The target is a bacterial protein of the DUF416 family, and the chain used here may be just one domain of it.

Target sequence: MFGDKFYKRLAELQPWQQTVYTLALAERMYPNYALFSQASGFGDAKAFRHALDQMWNYLTVKGSRVNLGAILEAFEVYIPEPGKFESYGAYPALDACVALGCAYNSVICRVGEEANDASHASVGTVAGFIEMLEERDLTDEELYEHEYMEAELEFQVELLKRVAHERDSDRILAIRTFAAQDGVSNIGISLEE

Starting binder, a 63-residue miniprotein: MKRTAEELAKMIWAAWGAGDFETNQALFEEYEEDYPELIGDPEYYRLKQLYQSLLRRWKERNQ

Predicted complex (target, then binder):
């Protein structure tokens, strides 16, 4: 997967860039959560969508007032514990929640690890999905060569390029559109309109 | 006796569900100390999210 050089570059991003990077990963993983919520009857896909929209608004609307702490706290009851569900889909859904939480915490707590944590969560979702499809553990080399992992790593490299610019609301909104990937998630889940 | 990573994870989830920040924090720190090789594993980031959510709520209450 990614090495130390990539994660050093993520850590060198300005705080708002790390927030955009992290939020973009959560945006890309939204279909994983939405599908799980619909299939299981657990959670609230609208609450997840609302939490994403509020963070994009926070980043792009000058003078916006958003109580991020209250939104994240209200969402926490909708985070699945995977061991309580028989469906594999609970794992990608939880990882989407991890990325969403990282985006919020990058503003609220600002520890400085949130973009790296979200990147690892997204890669881990793809790796776990590949191993589920293959019904075995795979080596890092086997995972690295898989088409889903290639797409994930290419997405994150391109995302890094896009966030590395001056702060501009139109560019941030373009990153939101890029992150959505026409509604196709990091493991190929699509939500049709 | 040293708790397994699986036992710690279950206890971390339980403390999080109970809203017990001090217990959740202590268990997460034990996980990091006893299983440094698991830092970077997907389960670690899931547990880290739980810890950070309780820490945030605790900070808000204790301003």
């Amino acid at each position: 997967m990614f090495g130390d050089k990539f994660y050093k570059r993520l850590a060198e991003l300005q705080p708002w860039q790390q927030t955009v990077y992290t939020l973009a990963l959560a945006e890309r993983m939204y279909p994983n959560y939405a599908l799980f919520s619909q299939a299981s009857g657990f959670g609230d896909a609208k609450a997840f969508r609302h939490a994403l929209d509020q963070m994009w608004n926070y980043l792009t609307v000058k003078g916006s007032r958003v109580n991020l702490g209250a939104i994240l706290e209200a969402f926490e009851v909708y985070i699945p514990e995977p061991g309580k569900f028989e469906s594999y889909g609970a794992y990608p859904a939880l990882d989407a929640c991890v990325a969403l939480g990282c985006a919020y915490n990058s503003v609220i707590c600002r520890v400085g690890e949130e973009a790296n944590d979200a990147s690892h969560a997204s890669v881990g979702t793809v790796a776990g999905f590949i191993e589920m499809l293959e019904e075995r553990d795979l080596t890092d080399e086997e995972l690295y060569e898989h088409e889903y992992m290639e797409a994930e790593l290419e997405f994150q490299v391109e995302l890094l390029k896009r966030v590395a610019h001056e702060r501009d609301s139109d560019r941030i909104l373009a990153i939101r559109t890029f992150a959505a990937q026409d509604g196709v998630s990091n493991i190929g889940i699509s939500l049709e309109e | 006796m040293k708790r397994t990573a699986e036992e710690l994870a279950k206890m971390i989830w339980a403390a999080w569900g109970a809203g017990d920040f001090e217990t959740n924090q202590a268990l997460f720190e034990e996980y990091e100390e006893d299983y440094p090789e698991l830092i970077g594993d997907p389960e670690y980031y899931r547990l880290k999210q739980l810890y950070q959510s309780l820490l945030r709520r605790w900070k808000e209450r204790n301003q």

The site is mostly helical, with a short loop from Ile79 to Glu81. Its surface mixes acidic residues such as Glu73, Glu76, Asp95 and Asp117 with nonpolar ones such as Leu72, Leu94, Val98 and Ile108. All structures and binding outcomes here are computed predictions, and none comes from an assay.

Each design is made from, and compared with, the best so far, which I call the parent. Substitutions are always in the binder. The starting parent has no reliably modelled position on the target, so its residues have no contacts we can assign.

The first design is Lys48Gly/Ser53Ala, both in the binder's third helix. It is predicted to bind more weakly. No dependable pose emerges; glycine tends to destabilize helices, which may contribute.

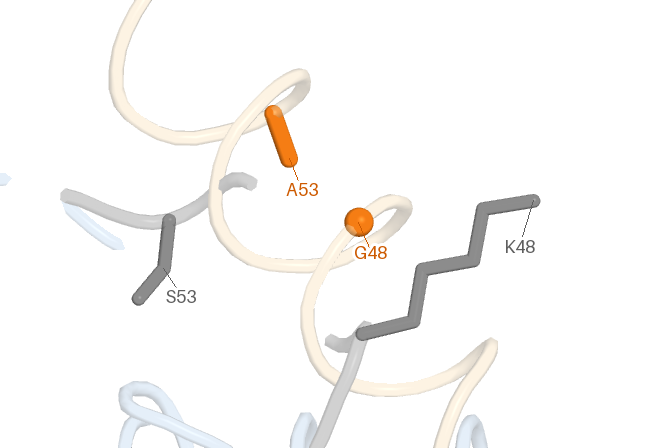
Lys48Gly/Ser53Ala, with the old binder laid onto the new pose and no target residue near enough to draw; close-ups show old side chains in gray, new ones in orange and target residues in blue. Here and below, any dashes link polar atoms that lie close in one sampled model; a bond that most other predictions lack is treated as absent in the text.

Lys48Met/Arg56Phe trades two positive charges on that helix for hydrophobic side chains. The pair is predicted to weaken binding. The placement stays uncertain, so extra nonpolar surface here does not appear to anchor the binder.

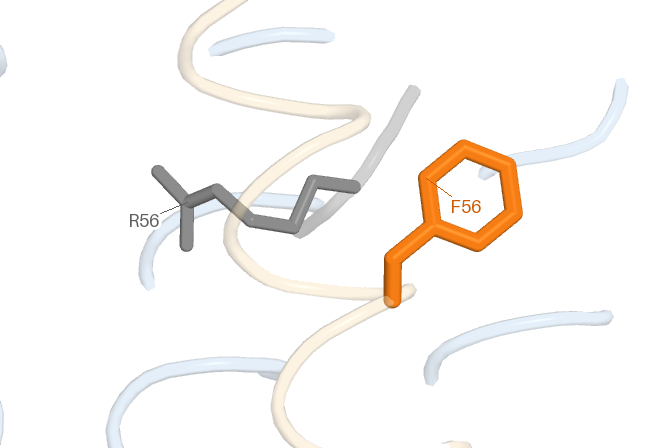
Arg56Phe, with the old binder laid onto the new pose and no target residue in range.

Lys48Arg/Arg56Lys keeps both charges and exchanges the groups that carry them. This design is also predicted to bind more weakly, and there are no trustworthy contacts to explain why.

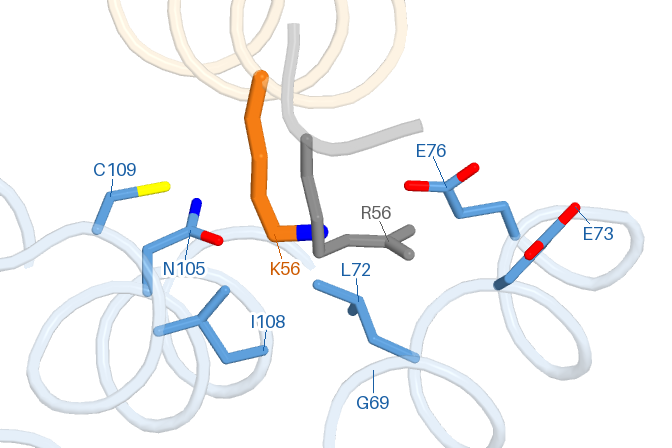
Arg56Lys with target residues including Leu72, Glu73, Glu76 and Ile108.

Near the end of the third helix, Arg57Ser/Glu60Asp shortens two side chains and removes a positive charge. Binding is predicted to weaken, with the pose unresolved. Both newcomers are poorer helix formers, which is one possible cost.

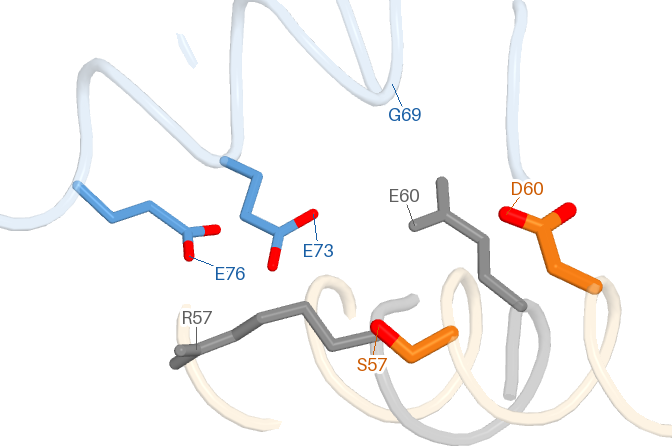
Arg57Ser/Glu60Asp with target Gly69, Glu73 and Glu76.

Trp16Tyr/Arg57Met puts a smaller aromatic ring in the first helix and a neutral chain in the third. It is predicted to bind more weakly. Without a settled interface, I cannot apportion the loss.

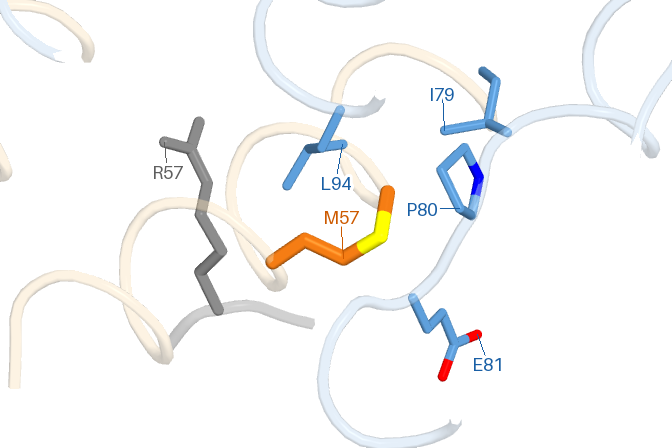
Arg57Met with target Ile79, Pro80, Glu81 and Leu94, the old binder laid onto the new pose.

Lys48Gly/Ser53Asp removes a positive charge and adds a negative one. The combination is predicted to weaken binding. A more acidic binder could be a poor match for an acidic surface, though no firm pose supports that inference.

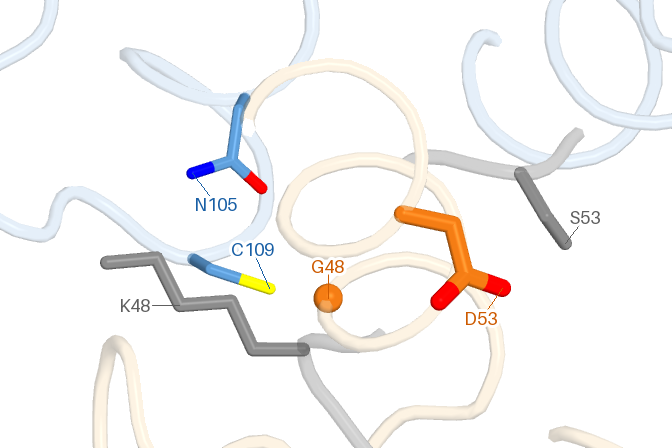
Lys48Gly/Ser53Asp with target Asn105 and Cys109, the old binder laid onto the new pose.

Next, Lys48Gly/Arg56Gln pairs the same glycine with a neutral amide. The design is predicted to bind more weakly and remains poorly placed. Glycine at 48 has now fared badly with three partners, but has not been tried alone.

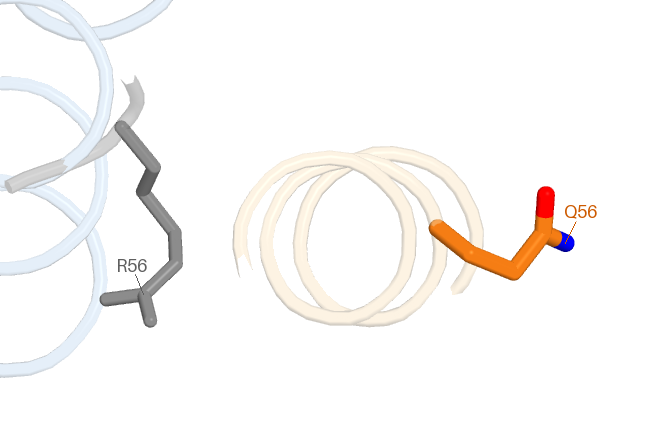
Arg56Gln, the old binder laid onto the new pose, with no target residue close by.

Lys48Leu/Glu60Arg installs a helix-friendly leucine and reverses the charge at 60. Together they are predicted to weaken binding, again with no clear pose. Making the binder more positive overall is apparently not sufficient.

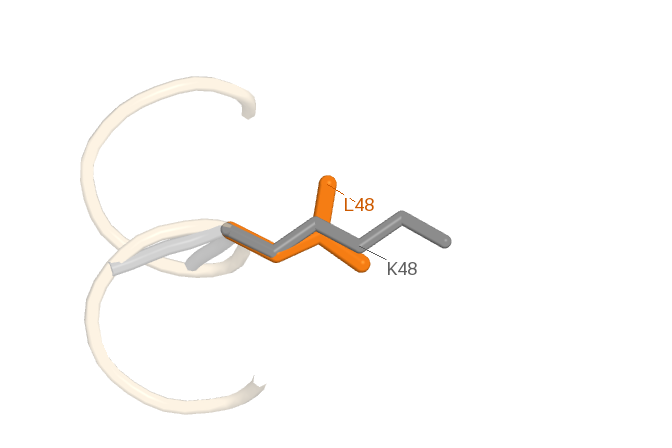
Lys48Leu, the old binder laid onto the new pose, without nearby target residues.

Arg46Lys/Glu60Pro changes both ends of the third helix. This one is predicted to bind more weakly. Proline lacks the backbone NH that a helix needs and may fray the last turn, but the model is too uncertain to show an effect on contacts.

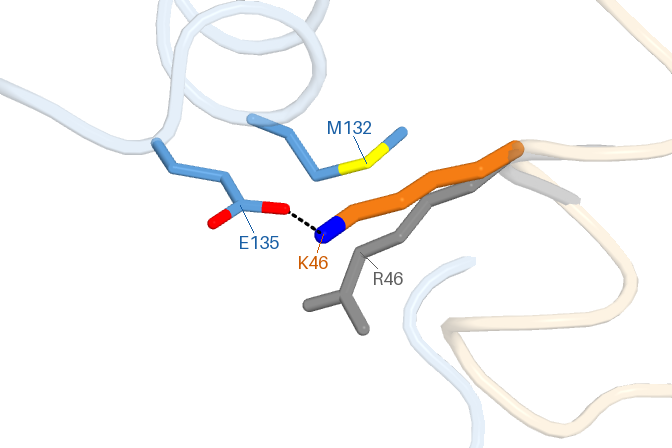
Arg46Lys with target Met132 and Glu135, the old binder laid onto the new pose.

Tyr45Phe/Lys48Leu strips a hydroxyl and a charge from neighboring helical turns. Binding is predicted to weaken, and the more hydrophobic patch finds no convincing partner.

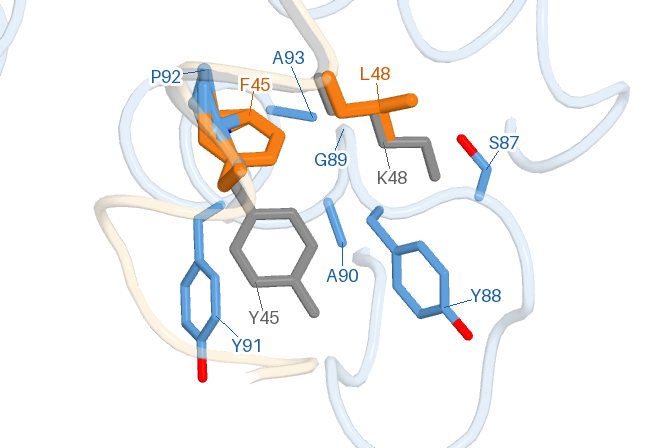
Tyr45Phe/Lys48Leu with target Ser87 through Ala93, the old binder laid onto the new pose.

Ser53Asn/Arg56Ile brings in an amide and, a turn later, a branched hydrophobic side chain. The design is predicted to bind more weakly. Its position on the target is unsettled, leaving the cause open.

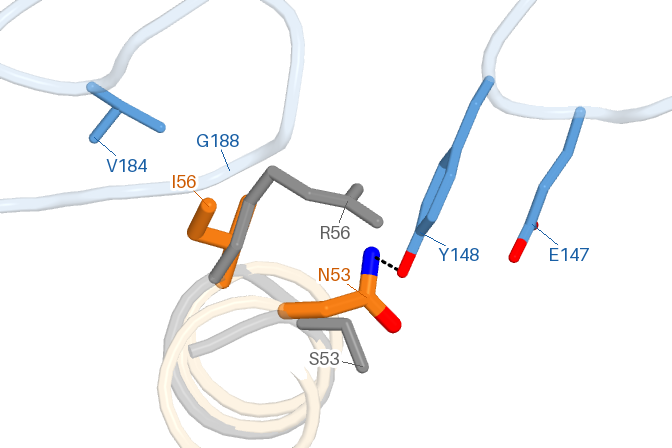
Ser53Asn/Arg56Ile with target Glu147, Tyr148, Val184 and Gly188, the old binder laid onto the new pose.

Tyr45Met/Arg56Val replaces a ring with a flexible chain and an arginine with a short nonpolar one. These substitutions are predicted to weaken binding, and no reliable contacts appear to account for it.

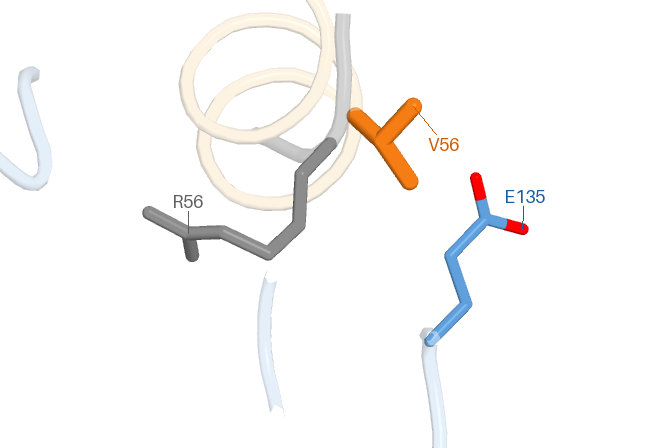
Arg56Val with target Glu135, the old binder laid onto the new pose.

Gly17Arg/Ser53Asn adds a long, positive side chain to the first helix and revisits the amide in the third. The design is predicted to bind more tightly, and it becomes the parent. There is now a credible pose, in which Arg17 forms a salt bridge with the target's Glu81 and Asn53 hydrogen-bonds to its Asn105. Polar anchors on two helices could fix the orientation, and replacing glycine may steady the first helix. Asn53 did not rescue the design containing Arg56Ile, but neither substitution here has been isolated, so the credit stays with the pair.

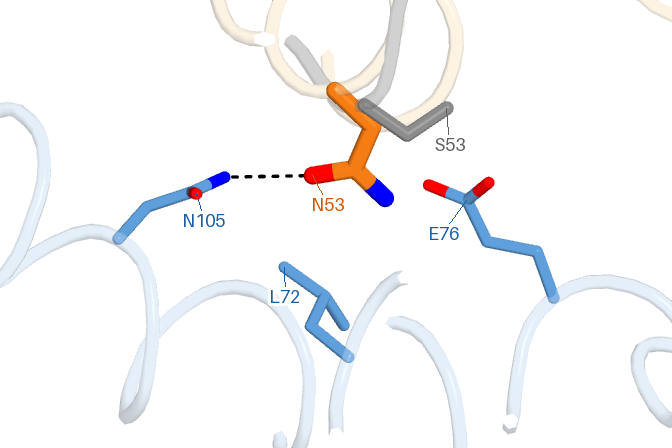
Ser53Asn with target Leu72, Glu76 and Asn105.

Tyr45Ile/Arg57His alters two interface residues of this parent. Tyr45 lies against the target's Asp117 and His120, while Arg57 rests on Glu73 and pairs with Glu76. The design is predicted to bind much more weakly and loses its defined pose. Isoleucine lacks the broad face of a ring, and histidine is shorter than arginine and mostly neutral, so two widely separated supports probably go at once.

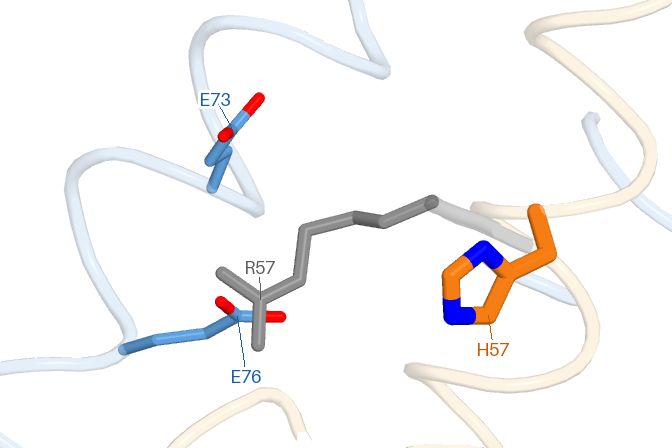
Arg57His with target Glu73 and Glu76, the variant laid onto the parent's pose.

Arg17Ile/Gln49Phe replaces the arginine that pairs with Glu81 and a glutamine that sits against the target's Val98 and Gly101. It is predicted to strengthen binding greatly, and both substitutions are carried forward. Phe49 keeps those two neighbors and reaches Ile79 and Cys97 as well, whereas Ile17 only grazes Glu81 and Lys84. The likeliest explanation is that the ring fills a nonpolar hollow, with the target's glycine leaving room for it, where an amide was poorly suited. Ile17 may contribute too, but the salt bridge at 17 is evidently dispensable in this combination.

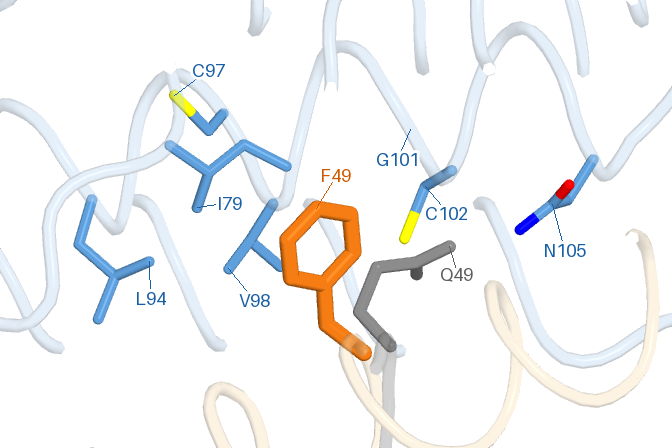
Gln49Phe with target residues including Ile79, Cys97, Val98 and Gly101.

In the new parent, Tyr45His/Glu60Asn changes the ring that meets Asp117 and His120, along with a glutamate lying close to the like charge of the target's Glu73. This design is predicted to bind far more weakly. His45 retains only His120, Asn60 makes no lasting contact, and the binder's Arg57 loses a salt bridge to Glu73. The smaller ring may cover too little surface, and asparagine may disturb the helix near Arg57; any relief of repulsion does not compensate.

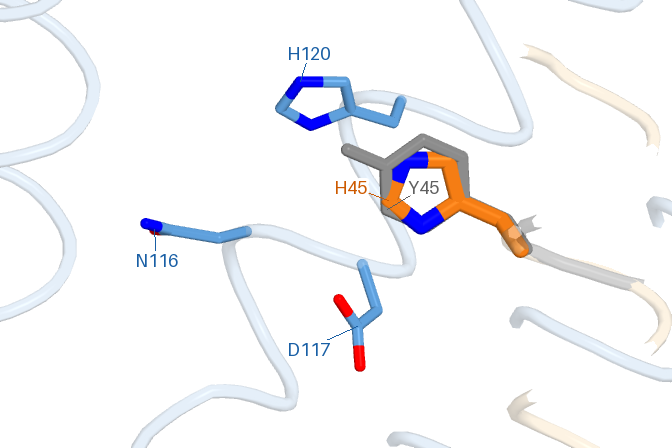
Tyr45His with target Asn116, Asp117 and His120.

Tyr45Lys/Arg46His takes the same tyrosine together with its neighbor, an arginine that lies along the target's Tyr91 and Leu94 and forms a salt bridge with Asp95. The pair is predicted to weaken binding sharply, and the pose is no longer dependable. Lysine presumably cannot reproduce the ring's packing, even with Asp117 nearby, while histidine lacks arginine's reach and reliable charge.

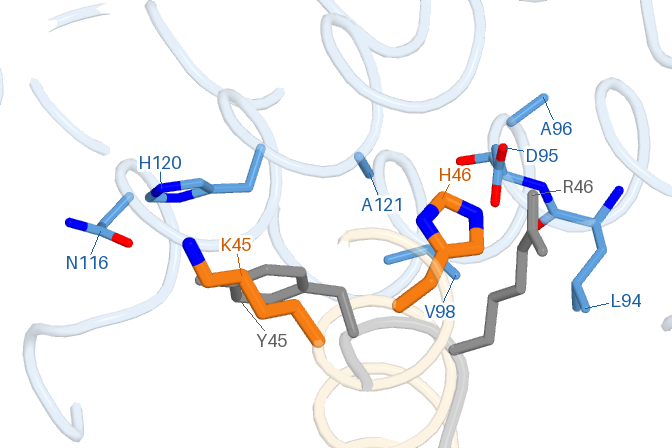
Tyr45Lys/Arg46His with target residues including Leu94, Asp95 and His120, the variant laid onto the parent's pose.

Ala5Pro/Glu60Met changes a first-helix alanine with no consistent target contact and the glutamate beside Glu73. Predicted binding is essentially unchanged, so the parent is kept. Pro5 stays clear of the target, and Met60 just brushes Ile108. The like-charge encounter seems to cost little, unless the proline masks a gain.

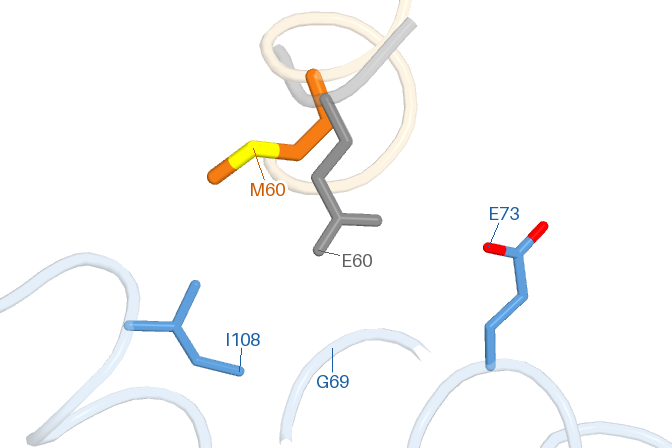
Glu60Met with target Gly69, Glu73 and Ile108.

The best design overall is therefore the one produced by Arg17Ile/Gln49Phe. It differs from the start by Gly17Ile/Gln49Phe/Ser53Asn, has a confidently modelled interface, and is predicted to bind much more tightly.

Final sequence: MKRTAEELAKMIWAAWIAGDFETNQALFEEYEEDYPELIGDPEYYRLKFLYQNLLRRWKERNQ

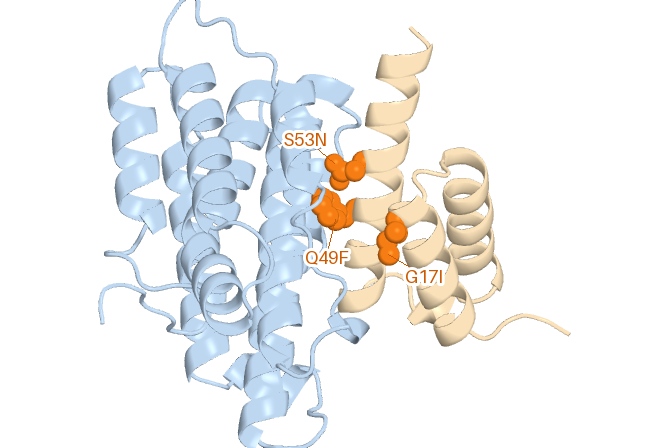
The final complex, with the target in pale blue, the binder in pale orange and side chains that differ from the start as orange spheres.

For this target, the predictions favor an aromatic center surrounded by long, positive side chains. At the center, the binder's Phe49 occupies the nonpolar patch around Val98 and Gly101. From the first helix, Trp13 covers Pro80, Glu81, Pro82 and Leu94, and Trp16 meets Glu76 and Ile79. At one end of the third helix, Pro42 sits on Gly124 and Tyr45 on Asp117 and His120.

The binder's basic residues answer the target's acids: Arg46 pairs with Asp95, Lys48 with Glu113 and Asp117, Arg56 with Glu76, Arg57 with Glu73 and Glu76, and Arg61 with Glu73. Length probably matters as well as charge, since Arg56 also lies across Leu72, Ile108 and Cys109. Position 17 needs no charge, and 60 accepts glutamate or methionine. Asn53 is retained, although its hydrogen bond is not among the final interface's main contacts.

The predictions argue against giving up the tyrosine at 45 or shortening and neutralizing the arginines at 46 and 57. Those substitutions always came in pairs, so their individual costs are unknown. The case for keeping Lys48 and Arg56 rests mainly on the final model, because they were varied only before the binder had a stable pose.